Shaping an antibody Fv against a bacterial HIT domain-containing protein

The starting design is an antibody Fv that sits across a largely acidic face of a bacterial HIT domain-containing protein. All structures and binding effects described here come from a model, and none has been measured.

Target: MASRDWFCEDVLSGKMNVQVIWEDELVIAFHHPYPRSKTHAVIIPKRHVSSVLDPEAVDGLLLESMVLAVQKAAGILGVDRTGFYVRFNAAAPEVTPHMHWHIMAFEPK

Starting design: VH: QVQLVQSGAEVKKPGASVKVSCKASGYDFERLILTWVRQAPGQGLEWMGWIRGLNGSANYAQRLQGRVTMTTDTSTSTAYMELRSLRSDDTAVYYCARLFSSLSKLGQLLLDPWGQGTLVTVSS VL: DIQMTQSPSSLSASVGDRVTITCRASQSIDIRLNWYQQKPGKAPKLLISAASSLQSGVPSRFSGSGSGTDFTLTISSLQPDDFATYYCQQYKSFPLTFGQGTKLEIK

Predicted complex (target, then binder):
Amino acid sequence: MASRDWFCEDVLSGKMNVQVIWEDELVIAFHHPYPRSKTHAVIIPKRHVSSVLDPEAVDGLLLESMVLAVQKAAGILGVDRTGFYVRFNAAAPEVTPHMHWHIMAFEPK
Amino acid sequence: QVQLVQSGAEVKKPGASVKVSCKASGYDFERLILTWVRQAPGQGLEWMGWIRGLNGSANYAQRLQGRVTMTTDTSTSTAYMELRSLRSDDTAVYYCARLFSSLSKLGQLLLDPWGQGTLVTVSS
Amino acid sequence: DIQMTQSPSSLSASVGDRVTITCRASQSIDIRLNWYQQKPGKAPKLLISAASSLQSGVPSRFSGSGSGTDFTLTISSLQPDDFATYYCQQYKSFPLTFGQGTKLEIK
């Protein structure tokens, strides 16, 4: 059984207020509401794409929006000159079934 | 609300070029993605390509590749579609439309609103 | 490319009739289908998205159904304002493609 899509059901619906960093017509970047580090943001498509394994994930227009959002968010977060990484999970049942990319900084724990 | 206003009708001869404008208002132009769709008289709708307001990144329908160029001017919030080497079968109404995802769990992708259309007539 | 085929290409009907227009995709598009209405000299107007979701301001006599490859648009009781050409459009993948249209005329 897949995890609940809280991105669609809570964030995109407006039930959960998030601090938006950047958005365009297809994607939204926001501060993760439950951050795991000092810098932790999330970028998601507005339409439902289940993961990077979804055939819709290879849509060039969507992917360009996702990468542009990484560039914009990294600049706004102040990590574009100090370093950051982008990571995502897929396939495991506990992974939220909505494509989401984490932006996190290199920083001591 | 987003509004899209297009340039006026044009009459061209075969072999010429046409450049149709689409001025956007009511939204941040840099966040817009615009698509162009054309409709020959009495015919259906043909998708031509998309362009980003942010940086002018564009993709064209393969049938039109090599003849079409889409550009933007962010200072005027205007997108342009230029079609070169015109033929009589390029006679059509040319529409721009906003391409966006609605905030919905159904995964919608919409073309709304549309510009009013620009008739381009290609005749000798 | 995903091809969309509409049926019928034209249709004559009277006010009050129930009208059904079909659209078939060349491969599964799940529910990723929009319906548009277009009147002469006007841009297309979005009626239905995601196969069955009515857009705001669209009369409830319009409905859409289907998934996979076969879709229908239904007008339950035709009104004079409904005489127009109707297009389906898939958004599963680029290029975005439209059906060839169904012209609905007054009998």

Numbering runs sequentially along each chain. Binder residues carry the prefix VH or VL, and unprefixed residues belong to the target.

In CDR-H2, VH R52 forms salt bridges with D24 and E64 and hydrogen-bonds to S65 and the L61 backbone. VH I33, VH W50 and VL F94 gather around L61. CDR-H1 and CDR-H3 meet the loop bearing E25, which pairs with VH R98, while VL R32 pairs with E56. Each mutant is compared with the template, the best design so far, which is initially the starting design.

1. What happens with VH N55S, VH S102R and VL F94W? Predicted affinity is about the same, so the template stays. In CDR-L3, the tryptophan keeps the phenylalanine's contact with L61, and its ring NH allows a hydrogen bond to D59. VH S55 only brushes E64, and VH R102, like the serine before it, only brushes K46. The added bond brings no clear gain in this combination.

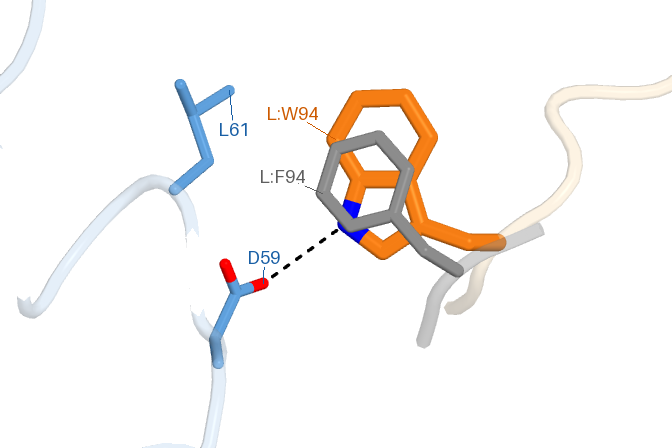
VL F94W beside D59 and L61, with the old side chain in gray, the new one in orange and target residues in blue. The close-ups each come from a single predicted structure, whose polar contacts are dashed; the text follows the consensus of the predictions, so the two can differ.

2. Does VL S93N make a difference? The model sees essentially no change in binding, and the substitution is dropped. Neither small polar side chain makes lasting contact with the target from this CDR-L3 position. Elsewhere, VH K105 loses its contact with C8 at no evident cost.

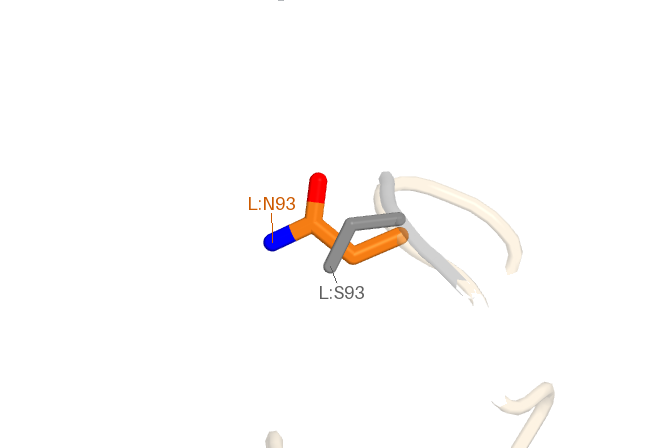
VL S93N, with no target residue near enough to be drawn.

3. How do VH R52L, S101T, L103F and L109N fare together? This mutant is far less likely to bind, by the model, and is set aside. It cannot be placed reliably, so its contacts are unknown. Leucine lacks the charge and hydrogen-bond donors that VH R52 offers D24, E64 and S65. That is a plausible cause, but the CDR-H3 substitutions near E25, K46 and R47 may also contribute.

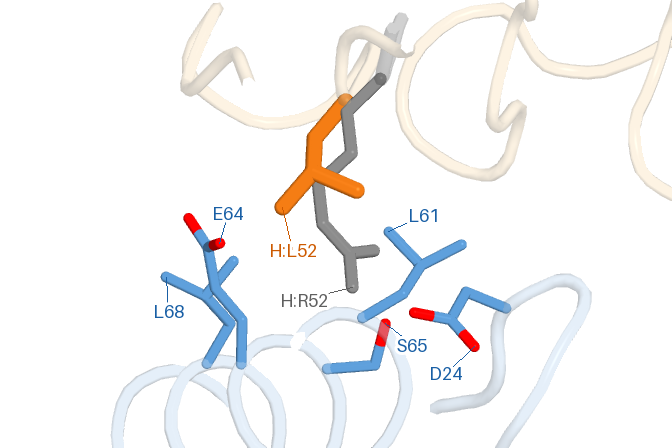
VH R52L with D24, L61, E64, S65 and L68.

4. What about VH R31K, S102R and K105R with VL F94W? The set is expected to enhance affinity and becomes the template. In CDR-H3, VH R105 keeps the lysine's contact with C8 and adds a salt bridge to E9 on the same helix. VL W94 again bonds to D59, and VL K92 gains a salt bridge to E56. VH K31 loses the backbone hydrogen bond to E25, and VH R102 stays peripheral. VH S102R and VL F94W also appeared in the neutral first mutant, which points toward the other two substitutions, though neither is tested alone.

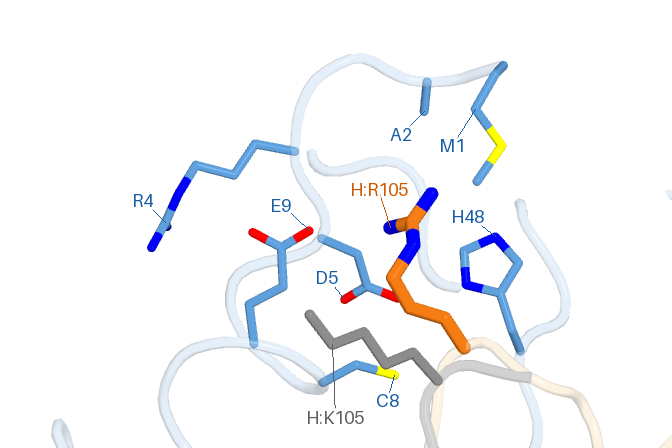
VH K105R with nearby target residues, including D5, C8, E9 and H48.

5. What follows from VH L32K, S101E and R105F with VL R32H? They are predicted to destabilize the complex severely, and the template stands. No trustworthy binding arrangement emerges. Phenylalanine cannot form the salt bridge to E9, and a mostly neutral histidine is a poor partner for E56. VH S101E also puts an acid where the binder's backbone meets E25, close to the new VH K32. Lost charge complementarity is a reasonable inference, but the blame cannot be divided.

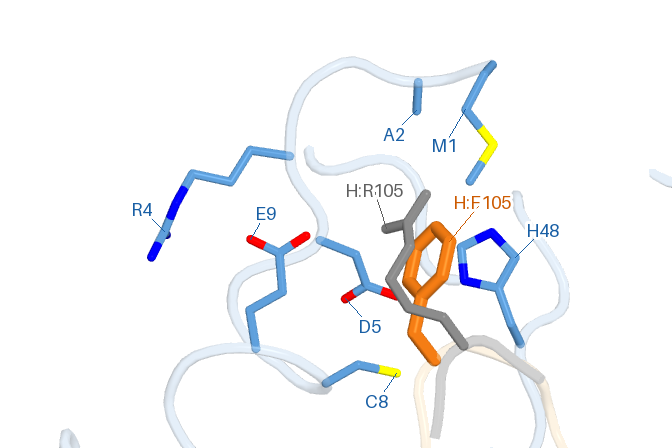
VH R105F, overlaid on the template's pose, near C8, E9 and H48.

6. What does VL R32K do alone? Expected affinity holds steady, and the template is unchanged. Lysine lies against E56 and forms the salt bridge just as arginine does, suggesting that either positive side chain serves at this CDR-L1 position.

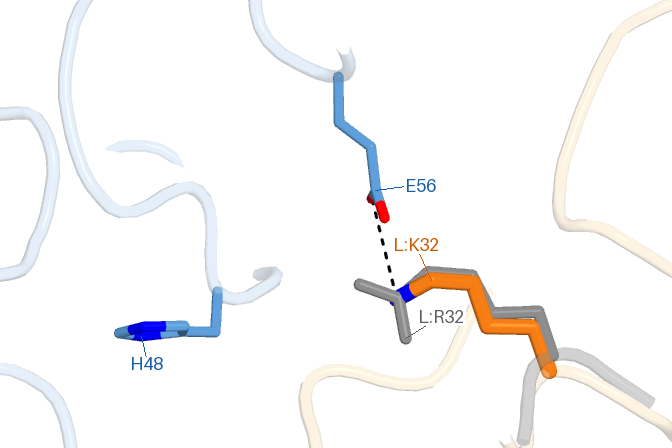
VL R32K beside H48 and E56.

7. What is the effect of VH L54F, L103Y and S104W? These aromatics are expected to reduce affinity and are not kept. VH F54 meets L68 as the leucine did. VH Y103 trades V11 and K46 for C8, L12 and S13, while VH W104 makes no stable contact where serine lay lightly against several residues. The salt bridge from VH R105 to E9 disappears, so the extra bulk may be displacing CDR-H3.

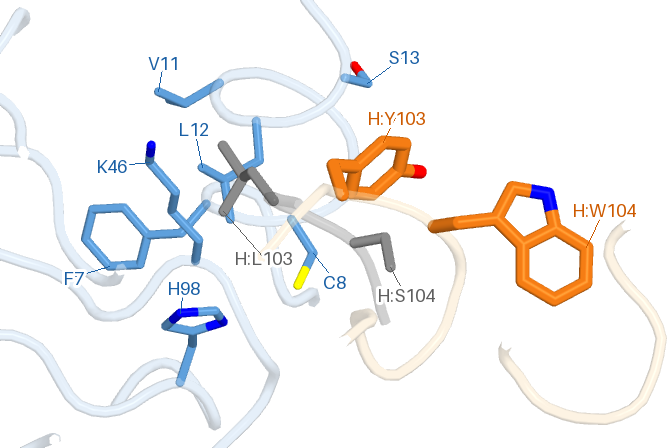
VH L103Y and S104W among C8, V11, L12, S13 and K46.

8. How does the complex respond to VH F100H? Its predicted stability hardly moves, so the template remains. Histidine rests against E25 as phenylalanine does. This CDR-H3 position appears to accept either flat ring, with no evident reward for polarity.

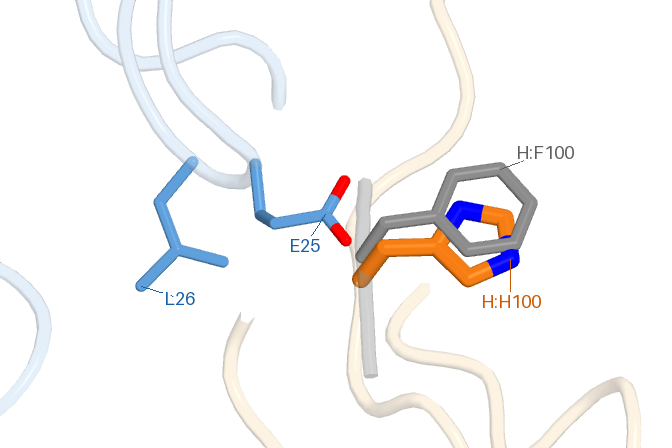
VH F100H next to E25 and L26.

9. What comes of VH R52G and L109M with VL W94F? The model makes this mutant much less likely to bind, and it is discarded. Glycine gives up all of the arginine's salt bridges and hydrogen bonds, and the Fv shifts on the target. VL F94 now meets R47 instead of D59 and L61, and VH M109 moves against K46. VH I33 leaves L61 and VH L54 leaves L68. Phenylalanine at VL 94 was compatible with the original pose, so losing the arginine is the likelier cause.

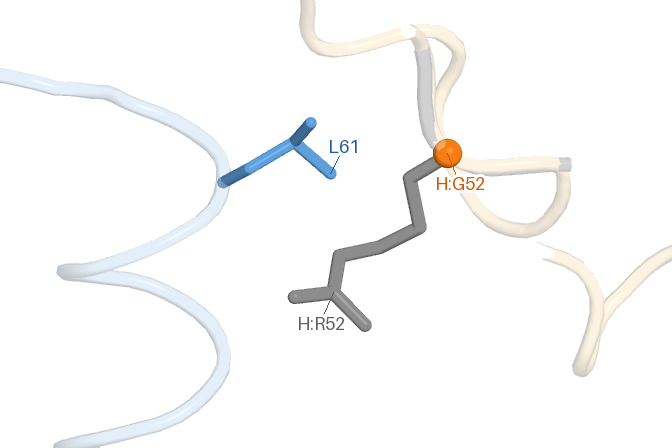
VH R52G near L61, with the template overlaid on the mutant's pose.

10. Does VH N55S matter by itself? Binding is predicted to be much the same, and the template stays. The asparagine has no lasting contact, and serine only grazes E64 from CDR-H2. A new hydrogen bond from VH K31 to the E23 backbone brings no clear benefit.

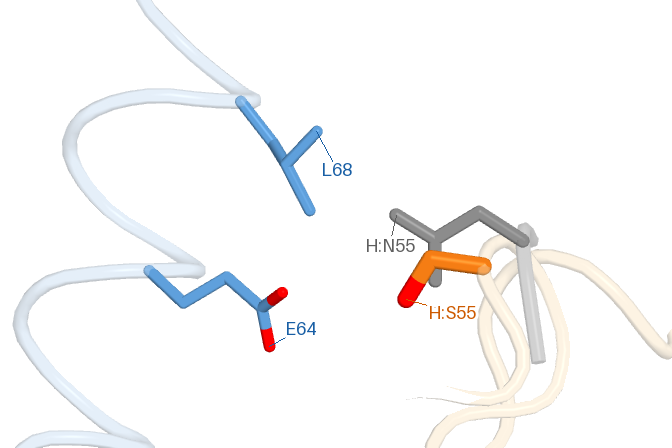
VH N55S near E64 and L68.

11. Where do VH R52N, R102A and R105P lead? Affinity is expected to fall sharply, and the mutant is rejected. The model finds no dependable pose. Asparagine can hydrogen-bond but lacks the reach and charge to span D24 and E64. Proline removes the partner of E9 and may distort CDR-H3, while alanine replaces a side chain that made little contact. The loss of the salt-bridging arginines probably matters most.

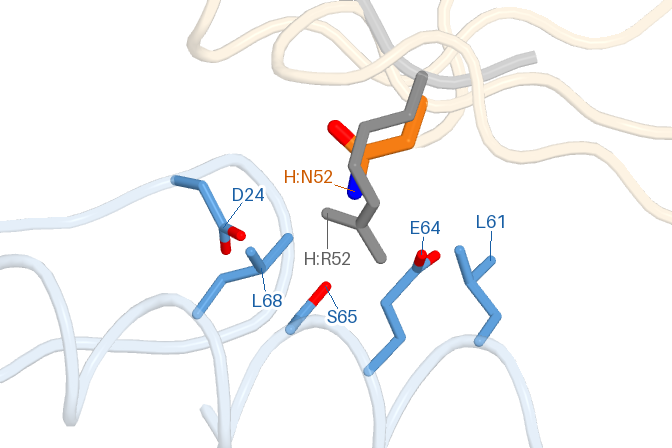
VH R52N facing D24, L61, E64, S65 and L68.

12. What results from combining VH N55S and Q108E with VL R32K? The combination is predicted to stabilize the complex and becomes the template. VL K32 keeps the salt bridge to E56 and adds a hydrogen bond to the H48 backbone. VH L109 settles against R47, VH L103 reaches E23, and VH S55 again grazes E64. VH E108, like the glutamine, only skims R47, although its negative charge may suit that basic neighbor. The other two substitutions were neutral singly, so the gain could reflect VH Q108E or a joint effect.

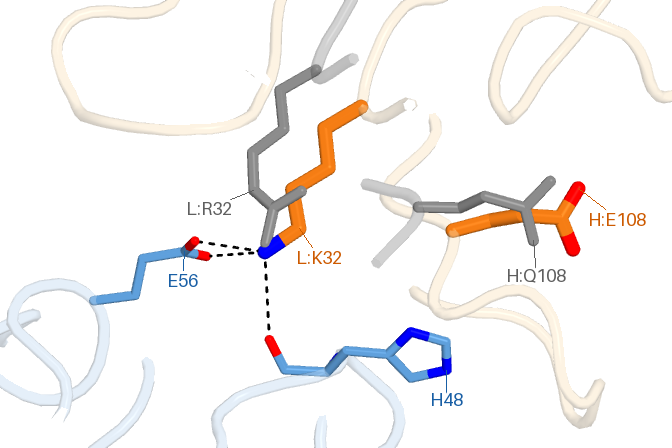
VL R32K and VH Q108E, with H48 and E56 drawn.

13. What do VH W50F, R52Y and R98K bring? They are expected to reduce affinity greatly and are not carried forward. VH F50 still meets L61, and VH K98 still pairs with E25. VH Y52 even preserves the hydrogen bonds to S65 and the L61 backbone, but it cannot form salt bridges with D24 and E64. VH I33 also loses E25 and L61. Although no substitution is isolated, the result suggests that bulk and hydrogen bonding cannot replace the charge at VH 52.

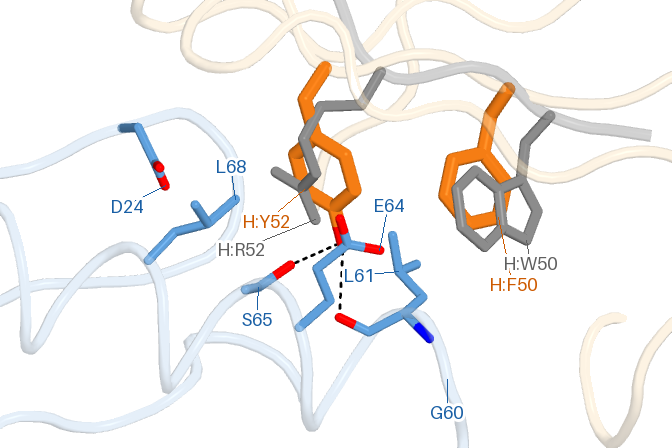
VH R52Y and W50F around D24, L61, E64, S65 and L68.

14. What does VH L109S change? The mutant is less likely to bind, by the model, so leucine stays. Leucine lies against R47, whereas the short, polar serine hardly reaches it. Other CDR-H3 contacts go too: VH L103 with E23, VH R105 with C8, and the backbone hydrogen bond between VH S104 and L12. The leucine probably helps hold the loop in position.

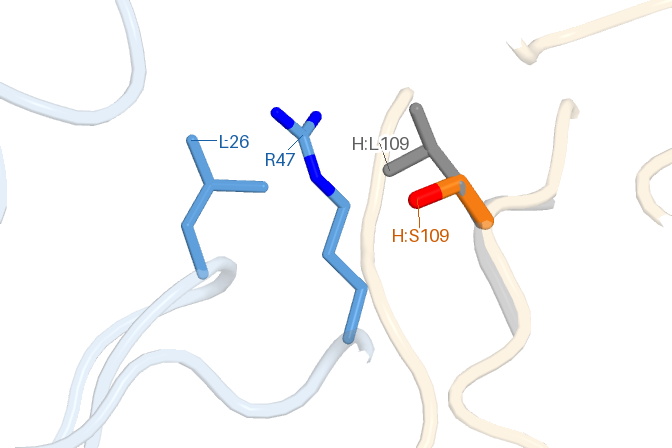
VH L109S beside L26 and R47.

15. How does VH G53V fare? It is expected to enhance affinity and is adopted. Neither glycine nor valine makes lasting contact with the target, and VL K32 loses its bond to H48, so the contacts do not explain the gain. Valine might stiffen CDR-H2 beside VH R52, but that is conjecture.

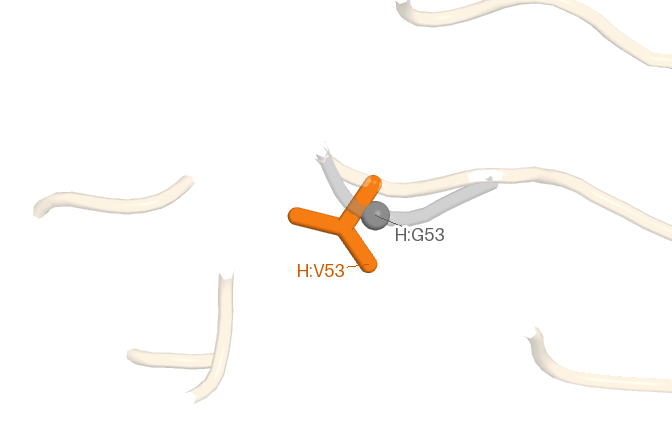
VH G53V, with no target residue within drawing range.

This last mutant is the best design overall. It carries VH R31K, G53V, N55S, S102R, K105R and Q108E with VL R32K and F94W. Its interface is modelled with confidence, and it is far more likely to bind than the starting design, by the model.

Final design: VH: QVQLVQSGAEVKKPGASVKVSCKASGYDFEKLILTWVRQAPGQGLEWMGWIRVLSGSANYAQRLQGRVTMTTDTSTSTAYMELRSLRSDDTAVYYCARLFSRLSRLGELLLDPWGQGTLVTVSS VL: DIQMTQSPSSLSASVGDRVTITCRASQSIDIKLNWYQQKPGKAPKLLISAASSLQSGVPSRFSGSGSGTDFTLTISSLQPDDFATYYCQQYKSWPLTFGQGTKLEIK

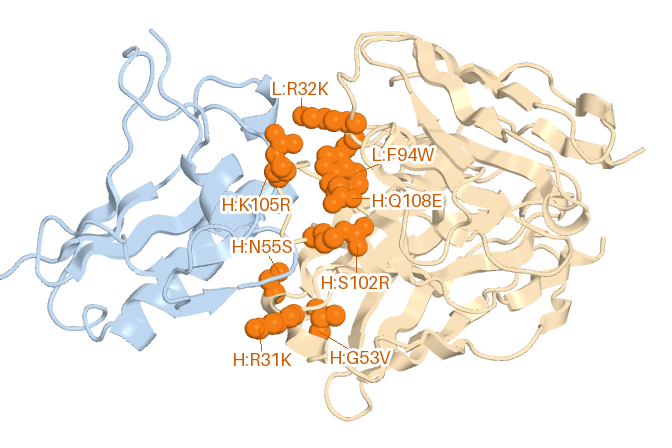
The final complex, with the target in pale blue, the binder in pale orange and side chains that differ from the start as orange spheres.

Against this target, the predictions favor positive side chains facing its acids. Arginine at VH 52 spans D24 and E64, and every mutant lacking it fares far worse, though each carries other substitutions too. VH R98 pairs with E25, VH R105 with E9, and VL K92 and either lysine or arginine at VL 32 with E56.

Around these charges, the favored design covers L61 with VH I33, VH W50 and VL W94, whose ring also bonds to D59. CDR-H3 sets a flat ring at VH 100 against E25, small serines at VH 101 and 104 that bond through their backbones, and leucine at VH 109 against R47. Valine is preferred to glycine at VH 53, while VH 55 and VL 93 tolerate serine or asparagine. The predictions argue against neutralizing the salt-bridging residues, loading VH 103 and 104 with large aromatics, or shrinking VH 109 to serine.